# Side-chain replacements at a nanobody interface

The target is the auto-transporter adhesin head GIN domain-containing protein from *Flavobacterium*.

Target sequence: MDTSNLKNKTIFLFILILMGCKREYTCKEYVLSYNYTSLQIERINENEIKNLRFFVKRNDSIINKGHLEVIEKLSKNRTLVKFKFFKVDTIYKTDTIYLNLKNASHYITGTEEVCVETTVGAPFIKVYKIDGVEFTEGEGFLKN

Starting nanobody, numbered sequentially along its chain: EVQLVESGGGLVQAGGSLRLSCVASGITLENDILAWYRQPPGNERDWVATIFGTLLLYADSVKGRFTVSRDNAKNTLYLQMNSLEPEDTATYYCWDLDNEIWGQGTLVTVSS

Predicted complex (target, then binder):
């Protein structure tokens, strides 16, 4: 299988785990430069995206805030965006990012880097959970 | 002039209820990320609750007893506090995250 296609990394990773291949393990329970972390938003235009805000809760504290920036429009109904934080952008696995869209609220947790030891090396990917559902970075999406 | 003004604090018996208000002037609260904090005597300010659109969040210590809400027509943030305990004694502050401003605080004292 050619693994150059980003869309298939999540399926490939699950297949390796299910088949009992080389062990998957967590490299880091944080992401240092979360400003580069991306996801998709459904059914929203660029003018509405520029007004979206989020905040980050760590334990019982609000520790950061920010907005989303458009990377590119993928289709009529899907836009790829990235986080833009007000200050320091390290996000830990146990942090929660809260977002409101026009018609829905979402939360993101479980941010980490996952390493997979295989016969071809030890690649890593960023993952996160949106509303408790795990995604590979860039493939998660927020329903409006 | 931009201001947040809290009111509704006072002395209350344990088990009682109070409703705090935070009235804004010079800004509109409707779309802001808003929070209540409290500072117990001799301690740091602790987060209590946040309202962000339809999203409501609470500290574990107040969950199920406190309710945050907003009346956009009155440009007012509320904190309904029920089943008050002596440990809830503190000065309560409202905070607008987007404008980075605090109110002056309103004292709540819960006696046993």
């Amino acid at each position: 299988m050619d693994t150059s296609n980003l869309k298939n990394k999540t399926i490939f990773l699950f297949i390796l785990i299910l088949m009992g291949c080389k062990r998957e393990y967590t490299c880091k329970e944080y992401v240092l430069s979360y400003n580069y972390t991306s996801l998709q938003i459904e059914r929203i235009n660029e003018n509405e995206i520029k007004n979206l805000r989020f905040f980050v809760k760590r334990n019982d504290s609000i520790i950061n805030k920010g907005h989303l920036e458009v990377i590119e429009k993928l289709s009529k109904n899907r836009t790829l965006v990235k986080f833009k934080f007000f200050k320091v952008d390290t996000i830990y696995k146990t942090d929660t990012i809260y977002l409101n869209l026009k018609n829905a609220s979402h939360y993101i947790t479980g941010t980490e880097e996952v390493c997979v030891e295989t016969t071809v090396g030890a690649p890593f990917i960023k993952v996160y959970k949106i509303d408790g559902v795990e995604f590979t970075e860039g493939e998660g999406f927020l329903k409006n | 002039e931009v201001q947040l003004v809290e009111s509704g604090g006072g002395l209350v018996q344990a088990g009682g209820s109070l409703r705090l208000s935070c009235v804004a002037s010079g800004i509109t609260l409707e779309n802001d990320i808003l929070a209540w904090y409290r500072q117990p005597p001799g301690n740091e300010r602790d987060w209590v609750a946040t309202i962000f659109g339809t999203l409501l969040l609470y500290a574990d210590s107040v969950k199920g007893r406190f309710t945050v809400s907003r009346d956009n027509a009155k440009n007012t943030l509320y904190l309904q506090m029920n089943s008050l305990e002596p440990e809830d004694t503190a000065t309560y502050y409202c905070w607008d995250l987007d404008n980075e401003i605090w109110g002056q605080g309103t004292l709540v004292t819960v006696s046993s």

All structures and binding outcomes here are computer predictions, not measurements.

## Trial 1: Ile33Tyr/Phe52His/Gly53Met

The starting nanobody is the reference. Its CDR1 residue Ile33 rests on target Phe55. In CDR2, Phe52 lies against target Arg53, Phe55, Leu99 and Asn100, with a backbone hydrogen bond to Asn100, which Gly53 grazes. Do these replacements weaken or strengthen the predicted association?

They weaken it greatly, leaving no reliable pose. Adding polar groups beside target Phe55 may be costly, though no single replacement can be blamed.

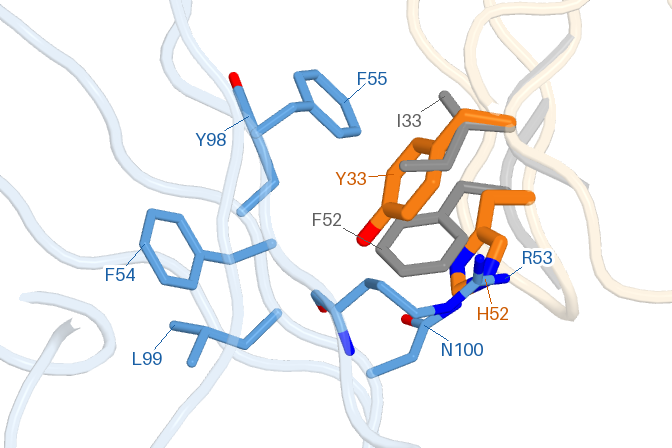
Phe52His and Ile33Tyr on the reference pose near target Arg53, Phe55 and Asn100, with old side chains gray, new ones orange and target residues blue. Each close-up shows one of several predicted models, with close polar atoms joined by dashes; the text counts only contacts that most of the models share.

## Trial 2: Thr50Ile/Gly53Ser/Leu57Tyr

In the binder's CDR2, Thr50 touches target Phe55, Gly53 brushes target Asn100, and Leu57 meets target Phe55 and Tyr98. True or false: this variant changes predicted binding very little?

False; it deteriorates sharply, and the binder cannot be placed with confidence. All three new residues are larger, so crowding is a plausible cause.

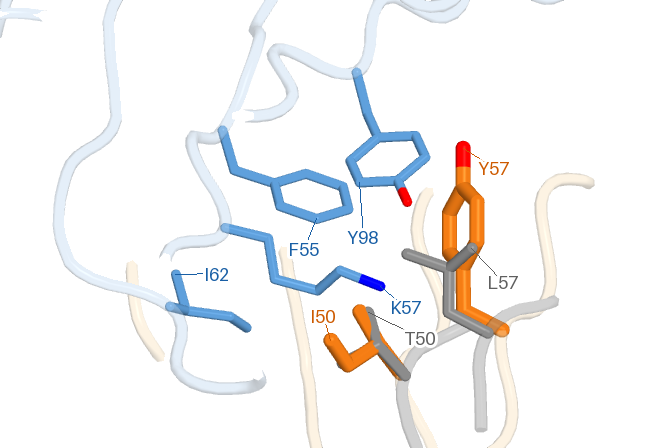
Leu57Tyr and Thr50Ile with target Phe55, Lys57, Ile62 and Tyr98.

## Trial 3: Asp32Asn/Leu55Arg/Ala59Val

Binder Leu55 in CDR2 sits against target Phe55 and Tyr98. Asp32 in CDR1 and Ala59 in CDR2 only skim target Arg53 and Asp60, respectively. Is binding lost with these replacements?

Yes, predicted binding declines steeply, and no dependable pose emerges. A charged arginine may be a poor substitute for leucine on this aromatic patch.

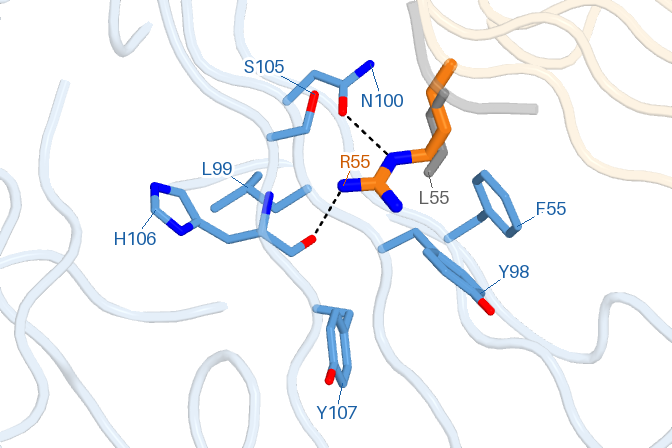
Leu55Arg among target residues including Phe55, Tyr98 and Asn100.

## Trial 4: Asp32His/Thr50Ser/Glu100Thr

Binder Asp32 grazes target Arg53, binder Thr50 touches target Phe55, and Glu100 in CDR3 forms a salt bridge with target Lys65. Is this variant predicted to bind more tightly or more loosely than the reference?

Much more loosely, with no trustworthy placement. Serine lacks a methyl group that may help against target Phe55, and threonine cannot keep the salt bridge and probably offers little in exchange.

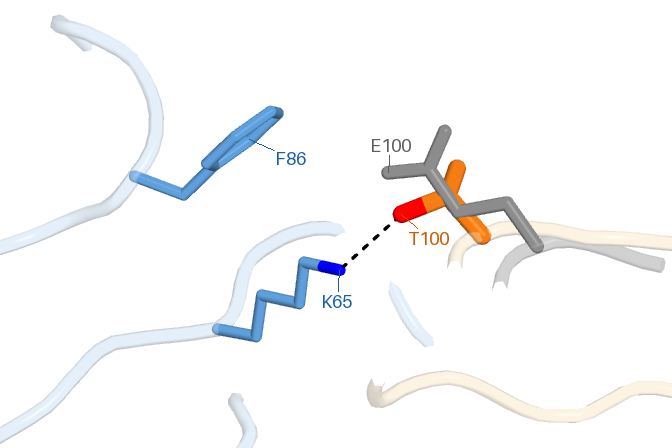
Glu100Thr with target Lys65 and Phe86.

## Trial 5: Asn31Arg/Ala59Lys/Glu100Trp

Asn31 in CDR1 makes a backbone hydrogen bond to target Arg53. Binder Ala59 skims target Asp60, and binder Glu100 pairs with target Lys65. What is the expected outcome?

Probably improved binding, and this variant becomes the reference. Arg31 keeps the backbone bond, Lys59 forms a salt bridge with target Asp60, and Trp100 lies against target Lys65 and Phe86. Binder Leu97 gains contact with target Phe55 as binder Leu55 loses it, and binder Phe52 leaves target Arg53. The new charge pair and broad indole surface may together outweigh the lost salt bridge.

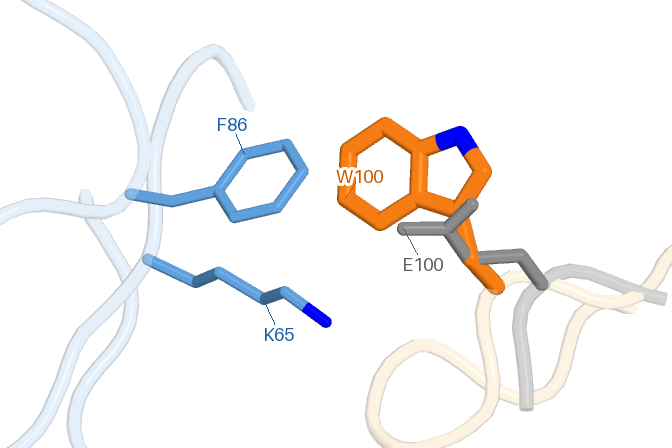
Glu100Trp with target Lys65 and Phe86.

## Trial 6: Arg31Tyr/Phe52Trp/Trp100Gln

Binder Arg31 has its backbone bond to target Arg53, Phe52 meets target Phe55, Leu99 and Asn100, and Trp100 covers target Lys65 and Phe86. Do these replacements weaken or strengthen the modelled association?

They weaken it. Tyr31 retains the backbone bond, Trp52 adds contact with target Arg53 and Phe54, and binder Leu55 regains target Phe55. Gln100, however, hardly reaches target Lys65. Losing the aromatic contact there may cost more than the gains repay.

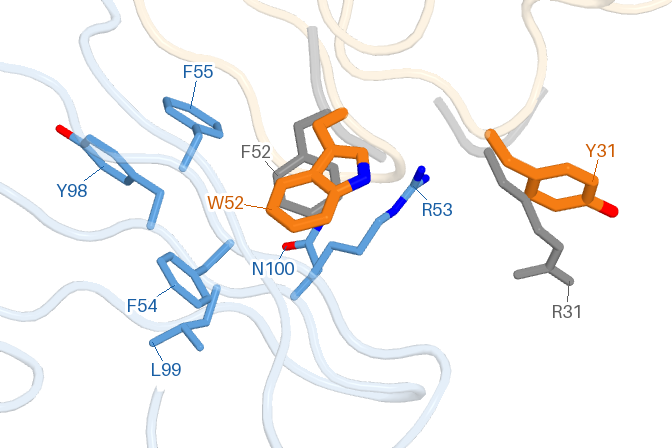
Phe52Trp and Arg31Tyr near target Arg53, Phe54, Phe55 and Asn100.

## Trial 7: Ile33Leu/Leu57Met/Leu97Phe

Binder Ile33 touches target Phe55, and Leu57 touches target Phe55 and Tyr98. Leu97 in CDR3 meets target Phe55, Ile62 and Lys65, with a backbone hydrogen bond to that lysine. True or false: predicted binding changes very little?

False; it improves greatly, making this variant the reference. The pose shifts. Leu33 reaches target Phe55, Ile62 and Lys65, Met57 keeps its predecessor's partners, and Phe97 spreads across target Ile62, Ile63, Asn64, Lys65 and Phe86.

In the framework, Tyr37 gains a hydrogen bond to the backbone of target Asp60, and Trp47 trades packing against Asp60 for target Phe55. Binder Asp46 comes close to the like-charged Asp60, binder Arg31 loses its backbone bond, and binder Phe52 leaves target Phe55. Broader nonpolar packing around target Ile62 plausibly outweighs these costs, though the replacements share the credit.

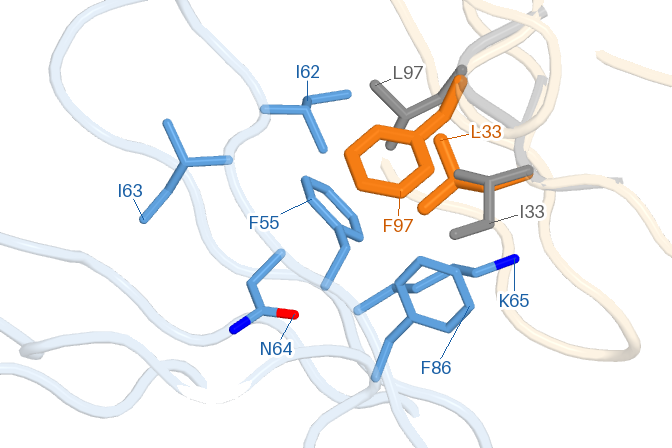
Leu97Phe and Ile33Leu, with the old binder laid onto the new pose, near target Phe55, Ile62, Lys65 and Phe86.

## Trial 8: Leu33Met/Leu55Ile/Trp100Tyr

In the shifted pose, binder Leu33 meets target Phe55, Ile62 and Lys65, Leu55 lies along target Arg53, Phe54 and Phe55, and Trp100 just brushes target Ile62. Is binding lost with these replacements?

Yes, predicted binding falls sharply, and the pose becomes uncertain. Each replacement keeps its broad chemical class, which suggests that side-chain shape matters as well as hydrophobicity.

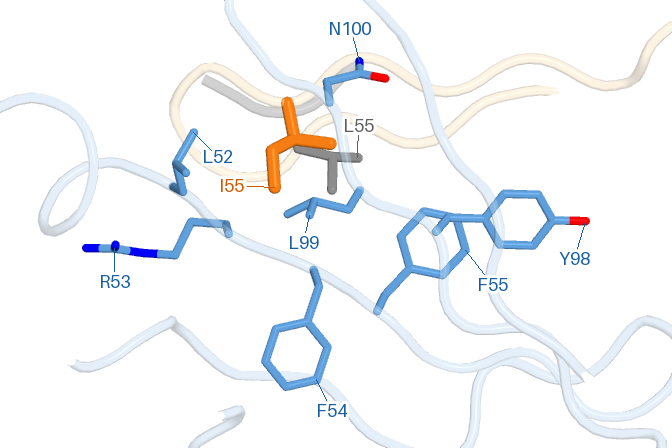
Leu55Ile on the reference pose near target Arg53, Phe54 and Phe55.

## Trial 9: Leu33Ile/Phe97Tyr/Asp98Ala

Binder Leu33 touches target Phe55, Ile62 and Lys65, while Phe97 spans target Ile62 through Lys65 and Phe86. Asp98 in CDR3 now forms a salt bridge with target Lys65. Should we expect tighter or looser binding than the reference gives?

Far looser, unfortunately, with no credible pose. Alanine removes the charge pair, and tyrosine may bring a hydroxyl into a spot where it lacks a partner.

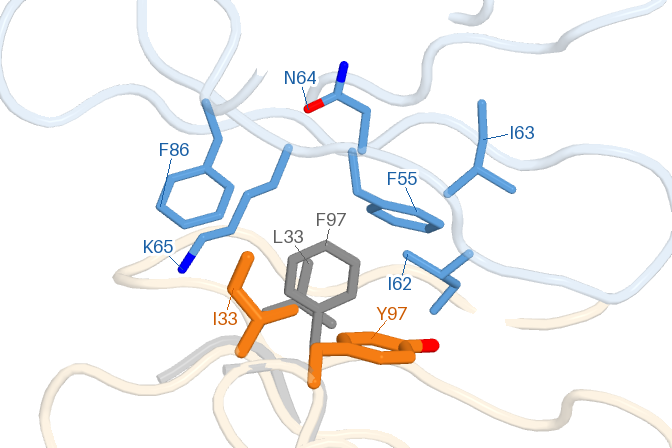
Phe97Tyr and Leu33Ile on the reference pose near target Phe55, Ile62, Lys65 and Phe86.

## Trial 10: Phe52Trp/Gly53Tyr/Phe97Leu

Binder Phe52 rests against target Arg53 and Lys65, Gly53 skims target Arg53, and Phe97 covers target Ile62 through Lys65 and Phe86. What is the expected outcome?

Probably much diminished binding. Trp52 adds target Gly66 and Tyr53 settles against target Arg53, but Leu97 reaches only target Ile62 and Lys65. Extra bulk in CDR2 apparently cannot make up for the smaller CDR3 footprint.

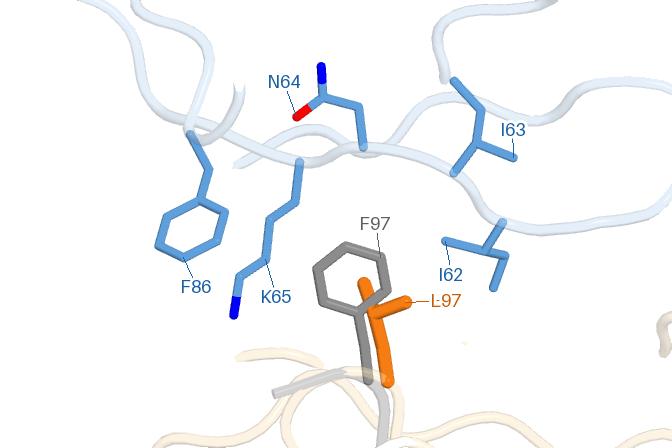
Phe97Leu with target Ile62, Ile63, Asn64, Lys65 and Phe86.

## Trial 11: Leu56Lys/Met57Leu/Trp100Glu

Leu56 in CDR2 makes a backbone hydrogen bond to target Asn100. Binder Met57 meets target Phe55 and Tyr98, and Trp100 grazes target Ile62. Does this variant weaken or strengthen the computed association?

It weakens it greatly. Lys56 and Leu57 keep the old contacts, while Glu100 finds no lasting partner. Binder Leu55 gains target Leu99 and Asn100, but binder Trp47 loses target Phe55 and a backbone bond to target Asp60, and binder Thr54 loses its bond to target Asn51. These indirect losses may matter, since the contacts at the replaced positions explain little.

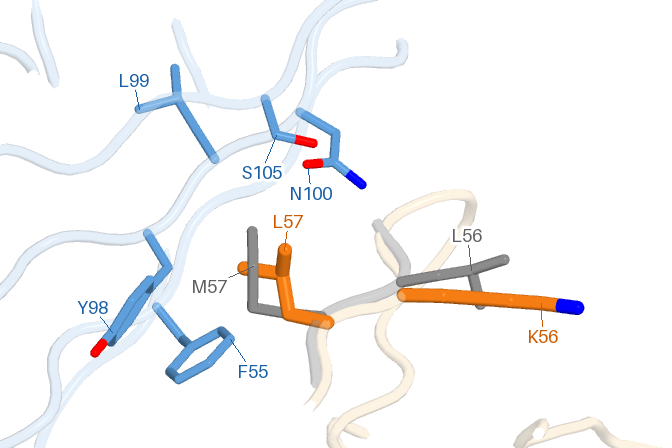
Met57Leu and Leu56Lys near target Phe55, Tyr98 and Asn100.

## Trial 12: Phe52Leu/Leu56Tyr/Phe97Val

Binder Phe52 touches target Arg53 and Lys65, Leu56 bonds to target Asn100, and Phe97 spans target Ile62 through Lys65 and Phe86. True or false: predicted binding stays about the same?

False; it deteriorates, and the pose shifts. Leu52 meets target Arg53, Phe55 and Asn100, gaining a backbone bond to the last, while Tyr56 has no stable contact. Val97 gains a backbone bond to target Lys65 but touches only that residue and Ile62, both of which binder Leu33 leaves. Valine may be too small to hold the reference arrangement.

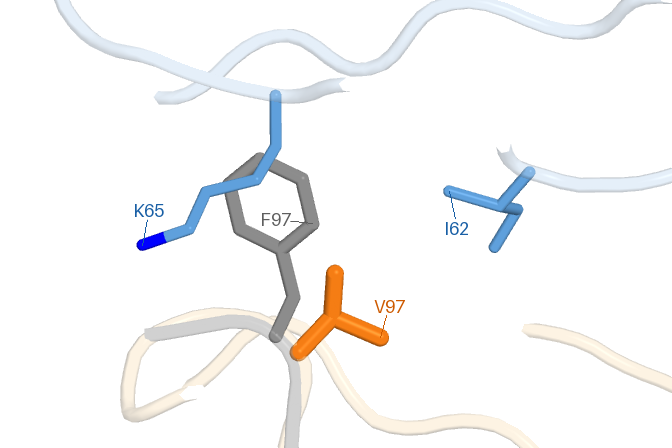
Phe97Val, with the old binder laid onto the new pose, beside target Ile62 and Lys65.

## Trial 13: Leu33Met/Thr54Gly/Leu55Pro

Binder Leu33 meets target Phe55, Ile62 and Lys65. In CDR2, Thr54 hydrogen-bonds to the backbone of target Asn51, and Leu55 lines target Arg53 through Phe55. Is binding lost here?

Yes, modelled binding drops steeply, without a reliable placement. Glycine removes the hydroxyl and loosens the backbone, while proline restricts it, so the pair may reshape CDR2.

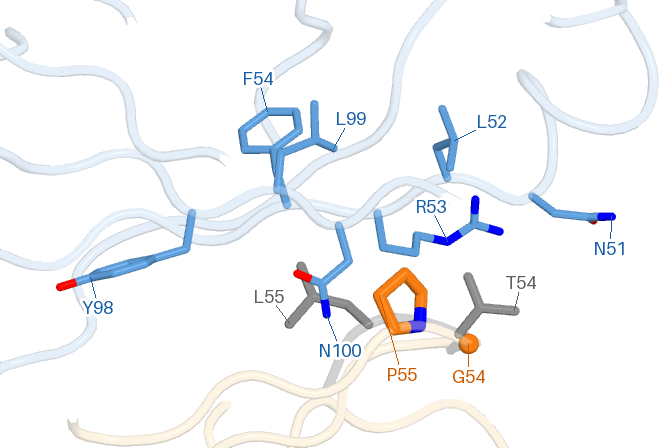
Leu55Pro and Thr54Gly on the reference pose near target Asn51, Arg53 and Phe54.

## Trial 14: Phe52Met/Gly53Arg/Thr54Phe

Binder Phe52 lies against target Arg53 and Lys65, Gly53 brushes target Arg53, and Thr54 bonds to the backbone of target Asn51. Is the variant predicted to bind more tightly or more loosely?

Much more loosely. Met52 keeps the same partners and binder Met57 gains target Ser105, but Arg53 puts a positive charge beside the target's own Arg53, and Phe54 touches target Asn51 without the hydrogen bond. Repulsion and the missing bond are likely contributors.

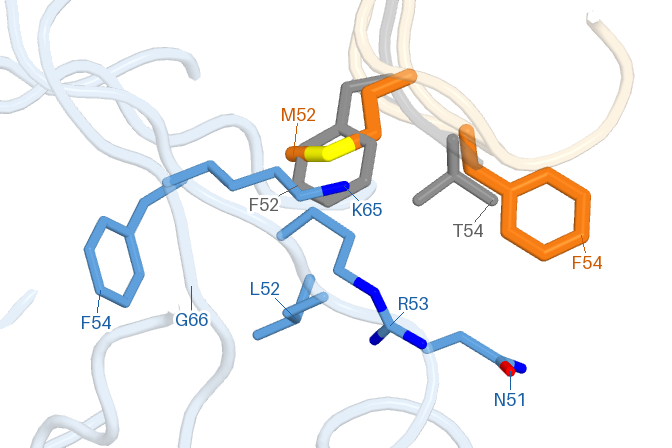
Phe52Met and Thr54Phe near target Asn51, Arg53 and Lys65.

## Trial 15: Leu33Tyr/Gly53Lys/Leu55Phe

Binder Leu33 contacts target Phe55, Ile62 and Lys65, Gly53 grazes target Arg53, and Leu55 runs along target Arg53 through Phe55. What is the expected outcome?

Probably greatly diminished binding, and no convincing pose appears. The rings may crowd spaces that suit leucine, and the lysine may repel target Arg53.

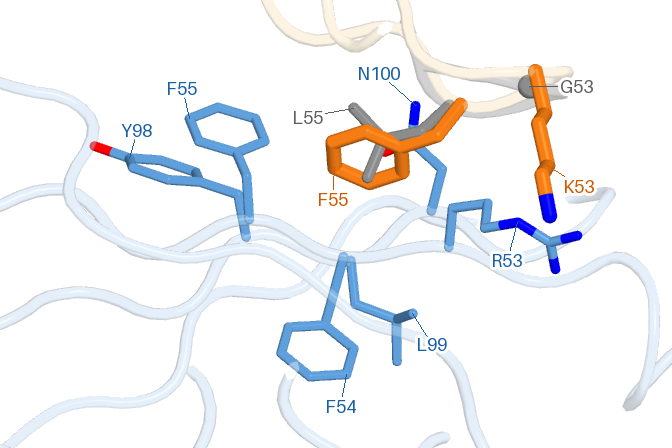
Leu55Phe and Gly53Lys on the reference pose near target Arg53, Phe54 and Phe55.

## What the target wants from a binder

The best design comes from trial 7 and carries Asn31Arg/Ile33Leu/Leu57Met/Ala59Lys/Leu97Phe/Glu100Trp. It is predicted to bind far better than the starting nanobody, with moderate confidence in the modelled interface.

Final sequence: EVQLVESGGGLVQAGGSLRLSCVASGITLERDLLAWYRQPPGNERDWVATIFGTLLMYKDSVKGRFTVSRDNAKNTLYLQMNSLEPEDTATYYCWDFDNWIWGQGTLVTVSS

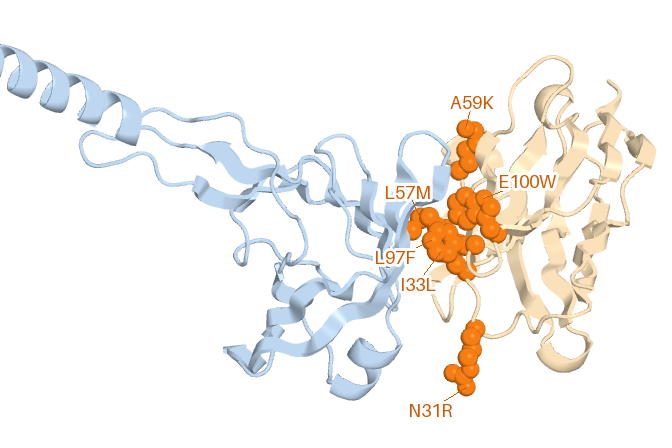
The final complex, with the target pale blue, the binder pale orange and side chains that differ from the start as orange spheres.

The predictions favor well-fitted nonpolar side chains over target Phe55 and Ile62. On the binder, that means phenylalanine at 97, leucines at 33 and 55, and methionine at 57, supported by Trp47, Thr50 and Trp95, with Phe52 against target Arg53 and Lys65. They also favor keeping the surrounding polar links: binder Asp98 to target Lys65, and binder Thr54 and Tyr37 to the target backbone at Asn51 and Asp60. Binder Trp100 is worth retaining, although its light final contact does not explain why.

Because replacements come in groups, each preference is an inference. The predictions argue against shrinking binder Phe97 or giving it a hydroxyl, reshaping binder Leu33 or Leu55, and adding a side chain at binder Gly53, especially a positive one beside target Arg53.